Scientist: The target is a bacterial OmpA-like domain-containing protein: MIDRLTVRVNFDTDKAVIRKADTGELQKAIAFVKKYPGYDISIEGHTDNVGKDKYNQALSERRAAAVKKYLVENGAANADKIKPTGYGKTRPIADNKTAEGKFRNRRVEILILSE

The starting design is a 94-residue minibinder: SLESFTLDEHEAELKRLIRIARSGTADPAELIAALGDALDAAKRHLARIPDEFDGVPPVARLAAVAEEADHVLNKVELPYYQELARQKGEPFRQ

Predicted structure:
């Protein structure tokens, strides 16, 4: 792994349109990925610990896929360089017993891979 | 309490809080607390329902509204926690 960016991306899965106010974190993702042309990219989706494992897994997969779609559509990277993966609630980075901890766990991570 | 809500009551409460969040008129700290608690309670209620009932209309409706509430909550929380970190002179921890 060469570099990592964490983003807190808000996707309205019932609506295909990303609103201007919701694009700030996605613009950070574009700028980040553009620094590493030609590198393989892993996009990891993550959730807090509330709800069914199945629900959290599916949501995390959709989040990772949505970030991939956004990066490809904006010309930041080729689709074949990006692997999206959902991890559900299995990889917390903060305490799920607090509101702020749950917020920190609800994230997407973008990893620039060495190979 | 929220934990004793029916499926329809959970749905109605989440829709109410989503509408308030989208109006932009509420105090962020109060909204985050209320919407976060309501969302957690709805998700805990859904977690007690066996998967074979996922297609039952009130179950499916609540699941959809809960996913919408999750997105709305994240949208309110991000600038709020960014501002708290800035006020403390700390970098925003991701």
């Amino acid at each position: 792994m060469i570099d990592r960016l964490t983003v807190r991306v808000n996707f309205d899965t019932d609506k295909a349109v990303i609103r201007k106010a919701d694009t700030g974190e996605l613009q950070k993702a574009i700028a980040f990925v553009k620094k590493y042309p030609g590198y393989d990219i892993s996009i990891e989706g993550h959730t807090d610990n509330v709800g069914k494992d199945k629900y959290n897994q599916a949501l995390s997969e959709r989040r990772a896929a949505a970030v991939k779609k956004y990066l490809v559509e904006n010309g930041a990277a080729n689709a074949d360089k990006i692997k999206p993966t959902g991890y559900g609630k299995t990889r917390p980075i903060a305490d799920n017993k607090t509101a702020e901890g749950k917020f920190r766990n609800r994230r997407v991570e973008i990893l620039i891979l060495s190979e | 309490s929220l934990e004793s809500f029916t499926l329809d009551e959970h749905e109605a409460e989440l829709k109410r809080l989503i509408r308030i969040a989208r109006s932009g008129t509420a105090d962020p700290a109060e909204l985050i607390a209320a919407l976060g608690d309501a969302l957690d309670a709805a998700k805990r209620h859904l977690a007690r329902i066996p998967d074979e009932f996922d297609g039952v209309p009130p179950v499916a409706r609540l699941a959809a509204v809960a996913e919408e509430a999750d997105h709305v909550l994240n949208k309110v929380e991000l600038p709020y926690y960014q501002e708290l970190a800035r006020q403390k002179g700390e970098p925003f921890r991701q």

Where do they meet?

Colleague: The binder's second helix and the following loop face target residues Asp48 to Lys54. Its third helix runs past the target's Asn10 to Thr13, Arg62, Arg63 and Arg106, and joins the binder's tail around the target's Phe103. All structures and outcomes here are computed, not measured.

Scientist: Can Arg22Asp + His71Asn + Glu77Gln out-bind the start?

Colleague: Yes, it is predicted to, making it the best design so far. Asp22 replaces a repulsion from the target's Arg19 with a salt bridge. Asn71 keeps histidine's hydrogen bond to the target's Phe11 backbone and adds one to Arg63. Gln77 trades a salt bridge with the target's Arg106 for hydrogen bonds to Arg106 and the Ala99 backbone. No single change can take the credit.

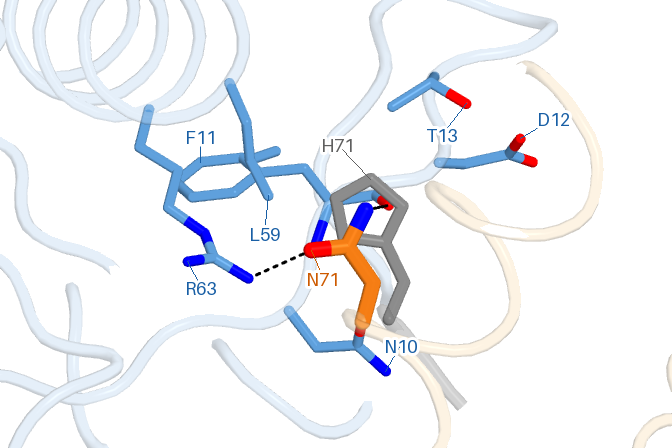
His71Asn near the target's Asn10, Phe11 and Arg63, with the old side chain gray, the new orange and target residues blue. The close-ups each come from a single predicted structure, whose polar contacts are dashed; only those that persist from model to model count as bonds in the text.

Scientist: I'm considering ordering Val72Gln + Leu73Lys. Better or worse?

Colleague: Far worse, by prediction, with no dependable binding position. Val72 only grazes the target, but Leu73 rests against its Arg106, where lysine may bring repulsion.

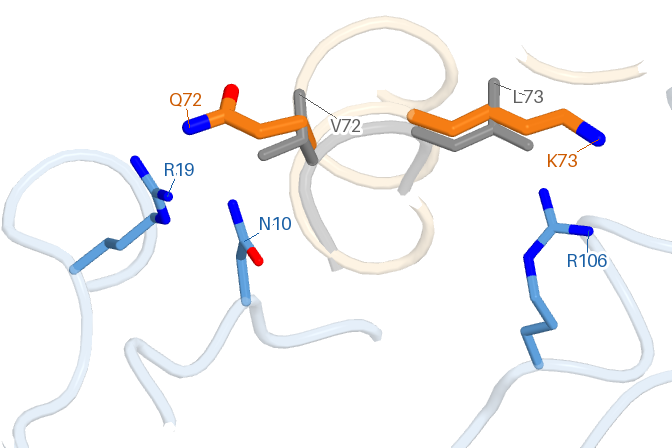
Val72Gln + Leu73Lys overlaid on the earlier pose, with the target's Asn10, Arg19 and Arg106.

Scientist: Is Gln77Ile + Tyr81Met likely to be stickier?

Colleague: No, predicted binding falls sharply, and the placement is uncertain. Both original residues lie against the target's Phe103 while making hydrogen bonds, Tyr81 to the Glu100 backbone. The hydrophobic replacements probably cannot do both jobs.

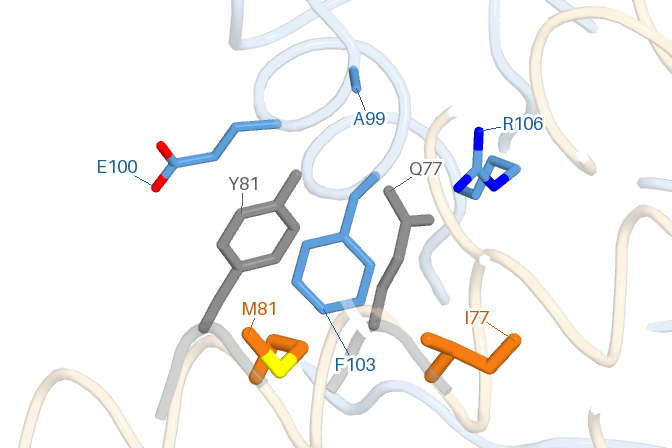
Gln77Ile + Tyr81Met overlaid on the earlier pose, with the target's Ala99, Glu100, Phe103 and Arg106.

Scientist: How does Asp40Lys + Asn71Val + Tyr81Lys affect the favourability of binding?

Colleague: It goes down in the prediction, and the binder sits differently. None of the new residues holds a steady contact. Gone are Asp40's salt bridge to the target's Lys102, Asn71's hydrogen bonds and Tyr81's packing, and any of these losses could matter.

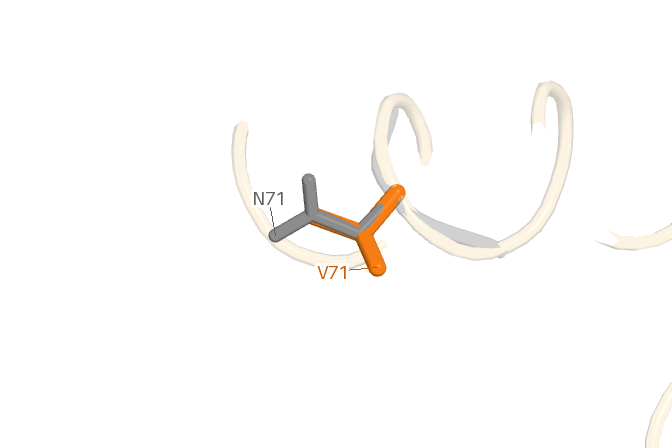
Asn71Val with the old binder overlaid on the new pose, and no target residue close enough to draw.

Scientist: Can Glu67Ser + Asp70Tyr beat the best design so far?

Colleague: No, the prediction is a tie. Ser67 gives up a salt bridge to the target's Arg62. Tyr70 loses those to Arg63 and Arg106, but lies against both and removes a like charge near Asp48, which may compensate.

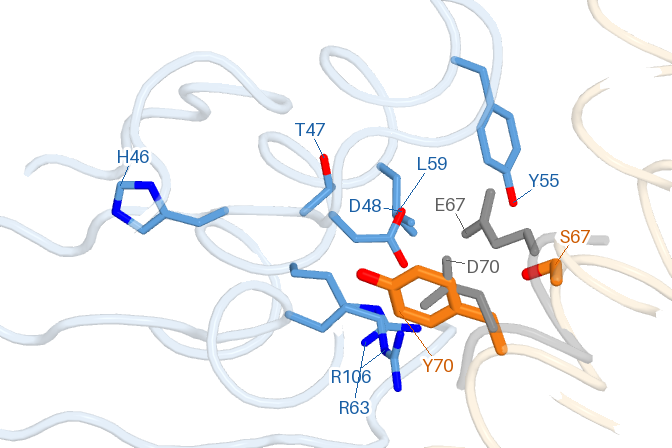
Glu67Ser + Asp70Tyr near the target's Tyr55, Leu59, Arg63 and Arg106.

Scientist: Would Asp51Ser + Glu68Gln bind better or worse?

Colleague: Worse; predicted binding drops. Ser51 reduces a salt bridge with the target's Lys52 to a hydrogen bond. Gln68 removes a like charge near the target's Asp14, apparently without making up the difference.

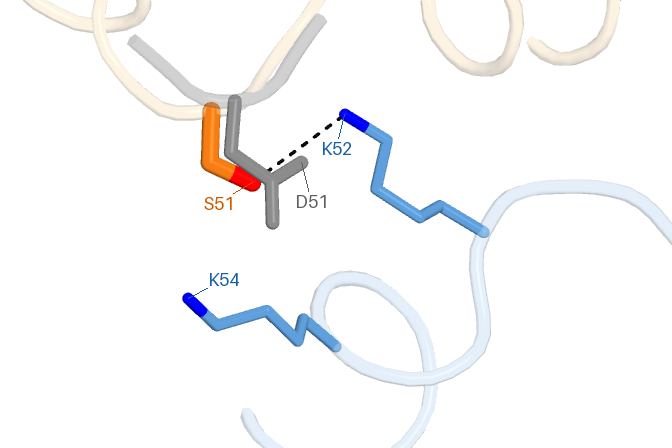
Asp51Ser beside the target's Lys52 and Lys54.

Scientist: Should Arg93Ser make it stickier?

Colleague: No, predicted binding is about unchanged. Serine relieves a repulsion from the target's Arg104, but the binder's Gln94 loses a hydrogen bond to Arg8, perhaps cancelling the benefit.

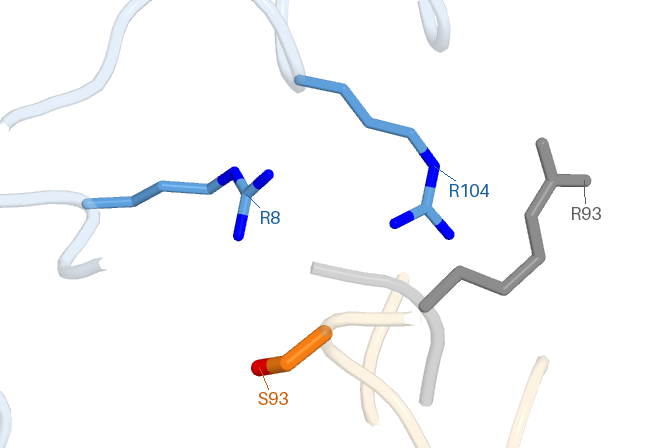
Arg93Ser near the target's Arg8 and Arg104.

Scientist: What does Asp40Glu + Asp70Trp do to the favourability of binding?

Colleague: It is essentially unaffected, as computed. Glu40 preserves the salt bridge to the target's Lys102. Trp70 exchanges salt bridges for packing across the target's Thr47, Leu59, Arg63 and Arg106, while the binder's Lys43 loses its pairing with Asp48. Position 70 seems to tolerate an aromatic ring.

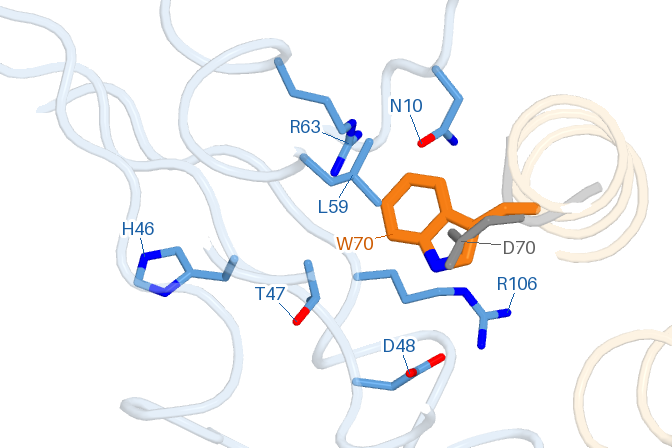
Asp70Trp among the target's Thr47, Leu59, Arg63 and Arg106.

Scientist: Can Asp22Arg + Leu46Met out-bind the best design so far?

Colleague: Yes, in the prediction, so both changes carry forward. The restored Arg22 now pairs with the target's Asp12, whereas Asp22 paired with Arg19. That loop offers both charges, so either can find a partner. Met46 only brushes the target's Lys52 and Tyr55, leaving the source of the gain unclear.

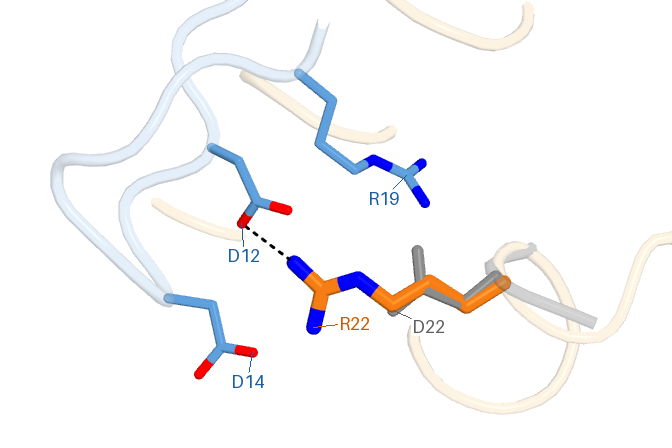
Asp22Arg near the target's Asp12, Asp14 and Arg19.

Scientist: Suppose I order Leu73Met + Phe92Thr. Does binding improve or drop?

Colleague: It is predicted to drop steeply. Met73 scarcely reaches the target's Arg106, and Thr92 loses phenylalanine's contact with Phe103. The binder's Gln94 also loses its backbone hydrogen bond to Arg104, suggesting a loosened tail.

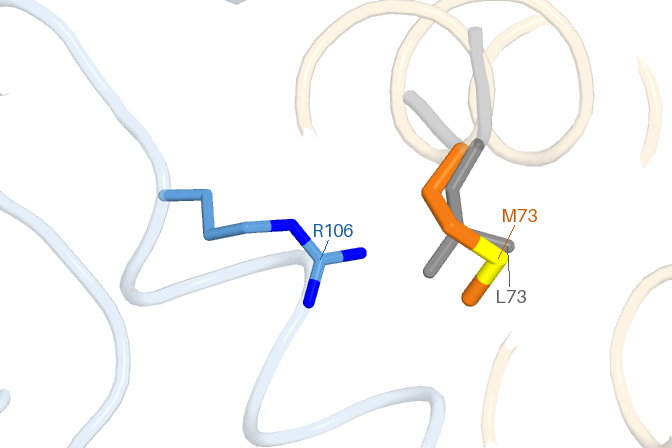
Leu73Met beside the target's Arg106.

Scientist: Is Gln77Met alone likely to be stickier?

Colleague: No, it is predicted to be far less sticky, with no reliable pose. Methionine resembles glutamine in size but lacks the amide that bonds to the target's Ala99 backbone and Arg106. Since the starting glutamate also engages Arg106, a polar tip seems important here.

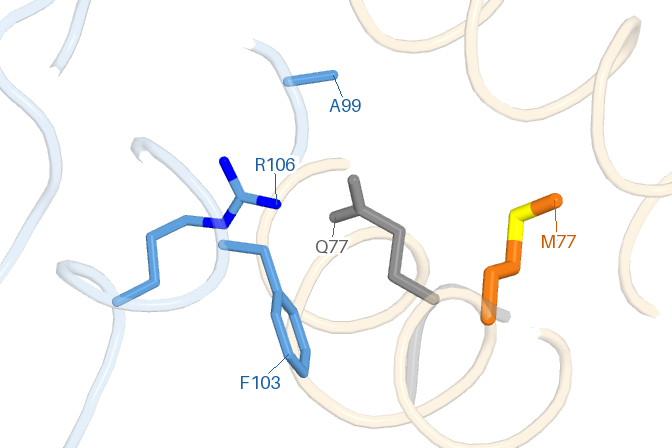
Gln77Met overlaid on the earlier pose, with the target's Ala99, Phe103 and Arg106.

Scientist: How does Asp54Glu + Glu67Tyr + Tyr81Gly affect the energetics?

Colleague: Computed binding becomes much less favourable. Glu54 keeps the salt bridge to the target's Lys54 but not Lys52. Tyr67 lies against the target's Arg62 without pairing charges. Gly81 leaves no ring against Glu100 and Phe103, and may destabilize its helix.

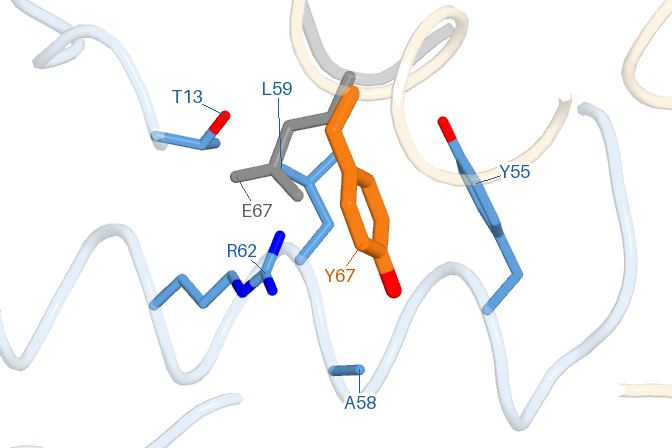
Glu67Tyr near the target's Tyr55, Leu59 and Arg62.

Scientist: Can Glu30Ala + Asp70Glu + Asn71His pull ahead?

Colleague: No, it is predicted to fall short. Position 30 makes no lasting contact either way. Glu70 keeps the salt bridge to the target's Arg63 but loses the one to Arg106, and His71 bonds to the Asn10 backbone instead of Arg63. The binder's Leu73 and Asn74 also stop packing against Arg106, so the shorter side chains may fit better.

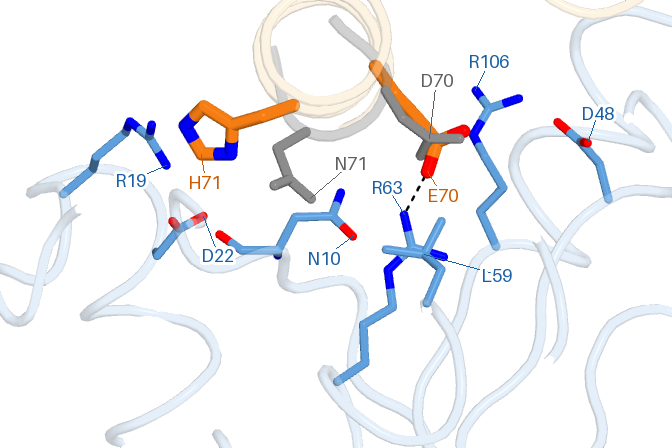
Asp70Glu + Asn71His near the target's Asn10, Arg63 and Arg106.

Scientist: Is Lys43Ile + Ala47Tyr + Lys75Tyr a better or worse binder to order?

Colleague: Much worse, by prediction. Ile43 still touches the target's Val50 but cannot pair with Asp48. Tyr47 adds bulk against the target's Gly51 and Lys52, and the binder's Asp54 loses its salt bridge to that lysine. Tyr75 stays on the target's Asn10 but leaves Asp22 for Ala21.

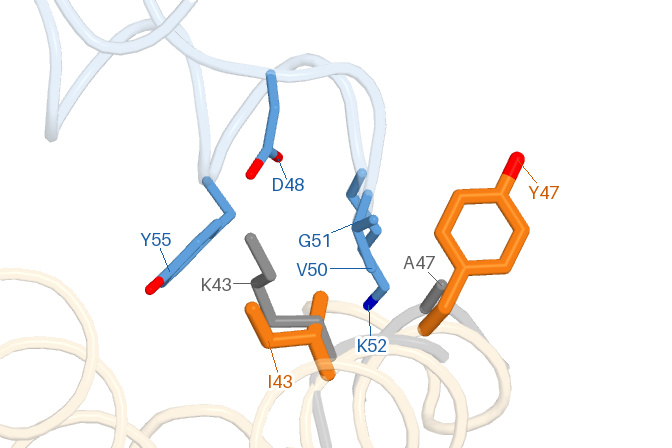
Lys43Ile + Ala47Tyr near the target's Asp48, Val50, Gly51 and Lys52.

Scientist: Would Ala47Gln + Asp51Glu be stickier?

Colleague: No, it is expected to be less sticky. Gln47 extends to the target's Lys52, while Glu51 loses aspartate's salt bridge to it despite the same charge. Longer side chains may not suit this loop.

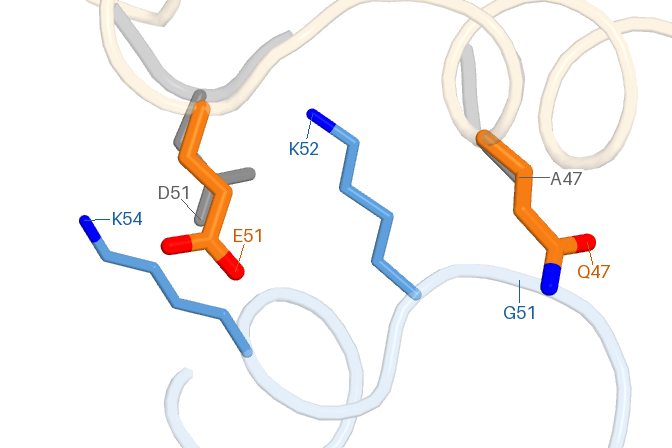
Ala47Gln + Asp51Glu near the target's Gly51, Lys52 and Lys54.

Scientist: How does Phe5Met affect the favourability of binding?

Colleague: It goes up greatly in the prediction, and the change is kept. Neither residue steadily touches the target, so the effect is presumably indirect. The binder's Glu67 gains a hydrogen bond to the target's Thr13 and packing against Arg62, and its Asn74 bonds to the Val9 backbone while easing off Arg106. The contacts don't reveal how position 5 causes this.

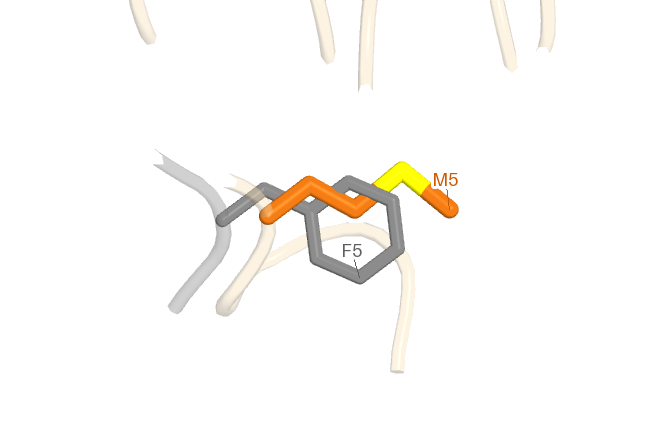
Phe5Met, with no target residue close enough to draw.

Scientist: Which design is best overall?

Colleague: That candidate, predicted to bind far better than the start, with a well-defined interface. It carries Phe5Met + Leu46Met + His71Asn + Glu77Gln: SLESMTLDEHEAELKRLIRIARSGTADPAELIAALGDALDAAKRHMARIPDEFDGVPPVARLAAVAEEADNVLNKVQLPYYQELARQKGEPFRQ

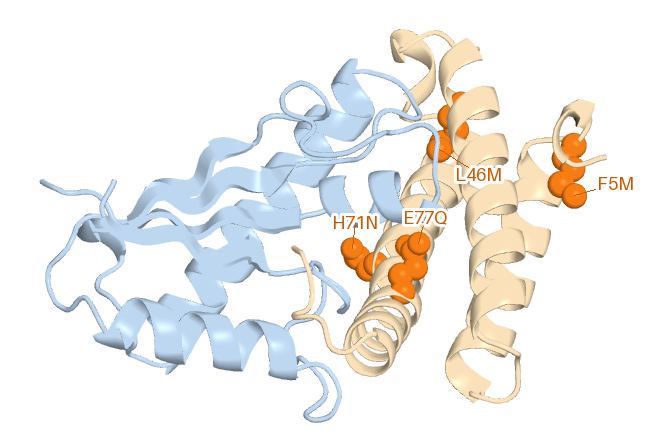
The final complex, target pale blue and binder pale orange, with side chains that differ from the start as orange spheres.

Scientist: What does this target want from a binder?

Colleague: The predictions favor a polar Gln77 bridging the target's Ala99 and Arg106, with Tyr81 and Phe92 against its Phe103 and Leu73 against Arg106. Nearby, they favor Asn71 bonding to the target's Phe11 and Arg63. They also favor matched charges: the binder's Asp51 and Asp54 by the target's Lys52 and Lys54, an acid at 40 for Lys102, and Lys43 for Asp48. Positions 67, 70 and 93 allow some variety, and position 5 matters without touching the target.

They discourage hydrophobic residues at 77, losing the rings at 81 or 92, replacing Leu73 or Asp51, and enlarging Ala47. Of those warnings, only the one about position 77 rests on an isolated change; the others are inferred from combinations.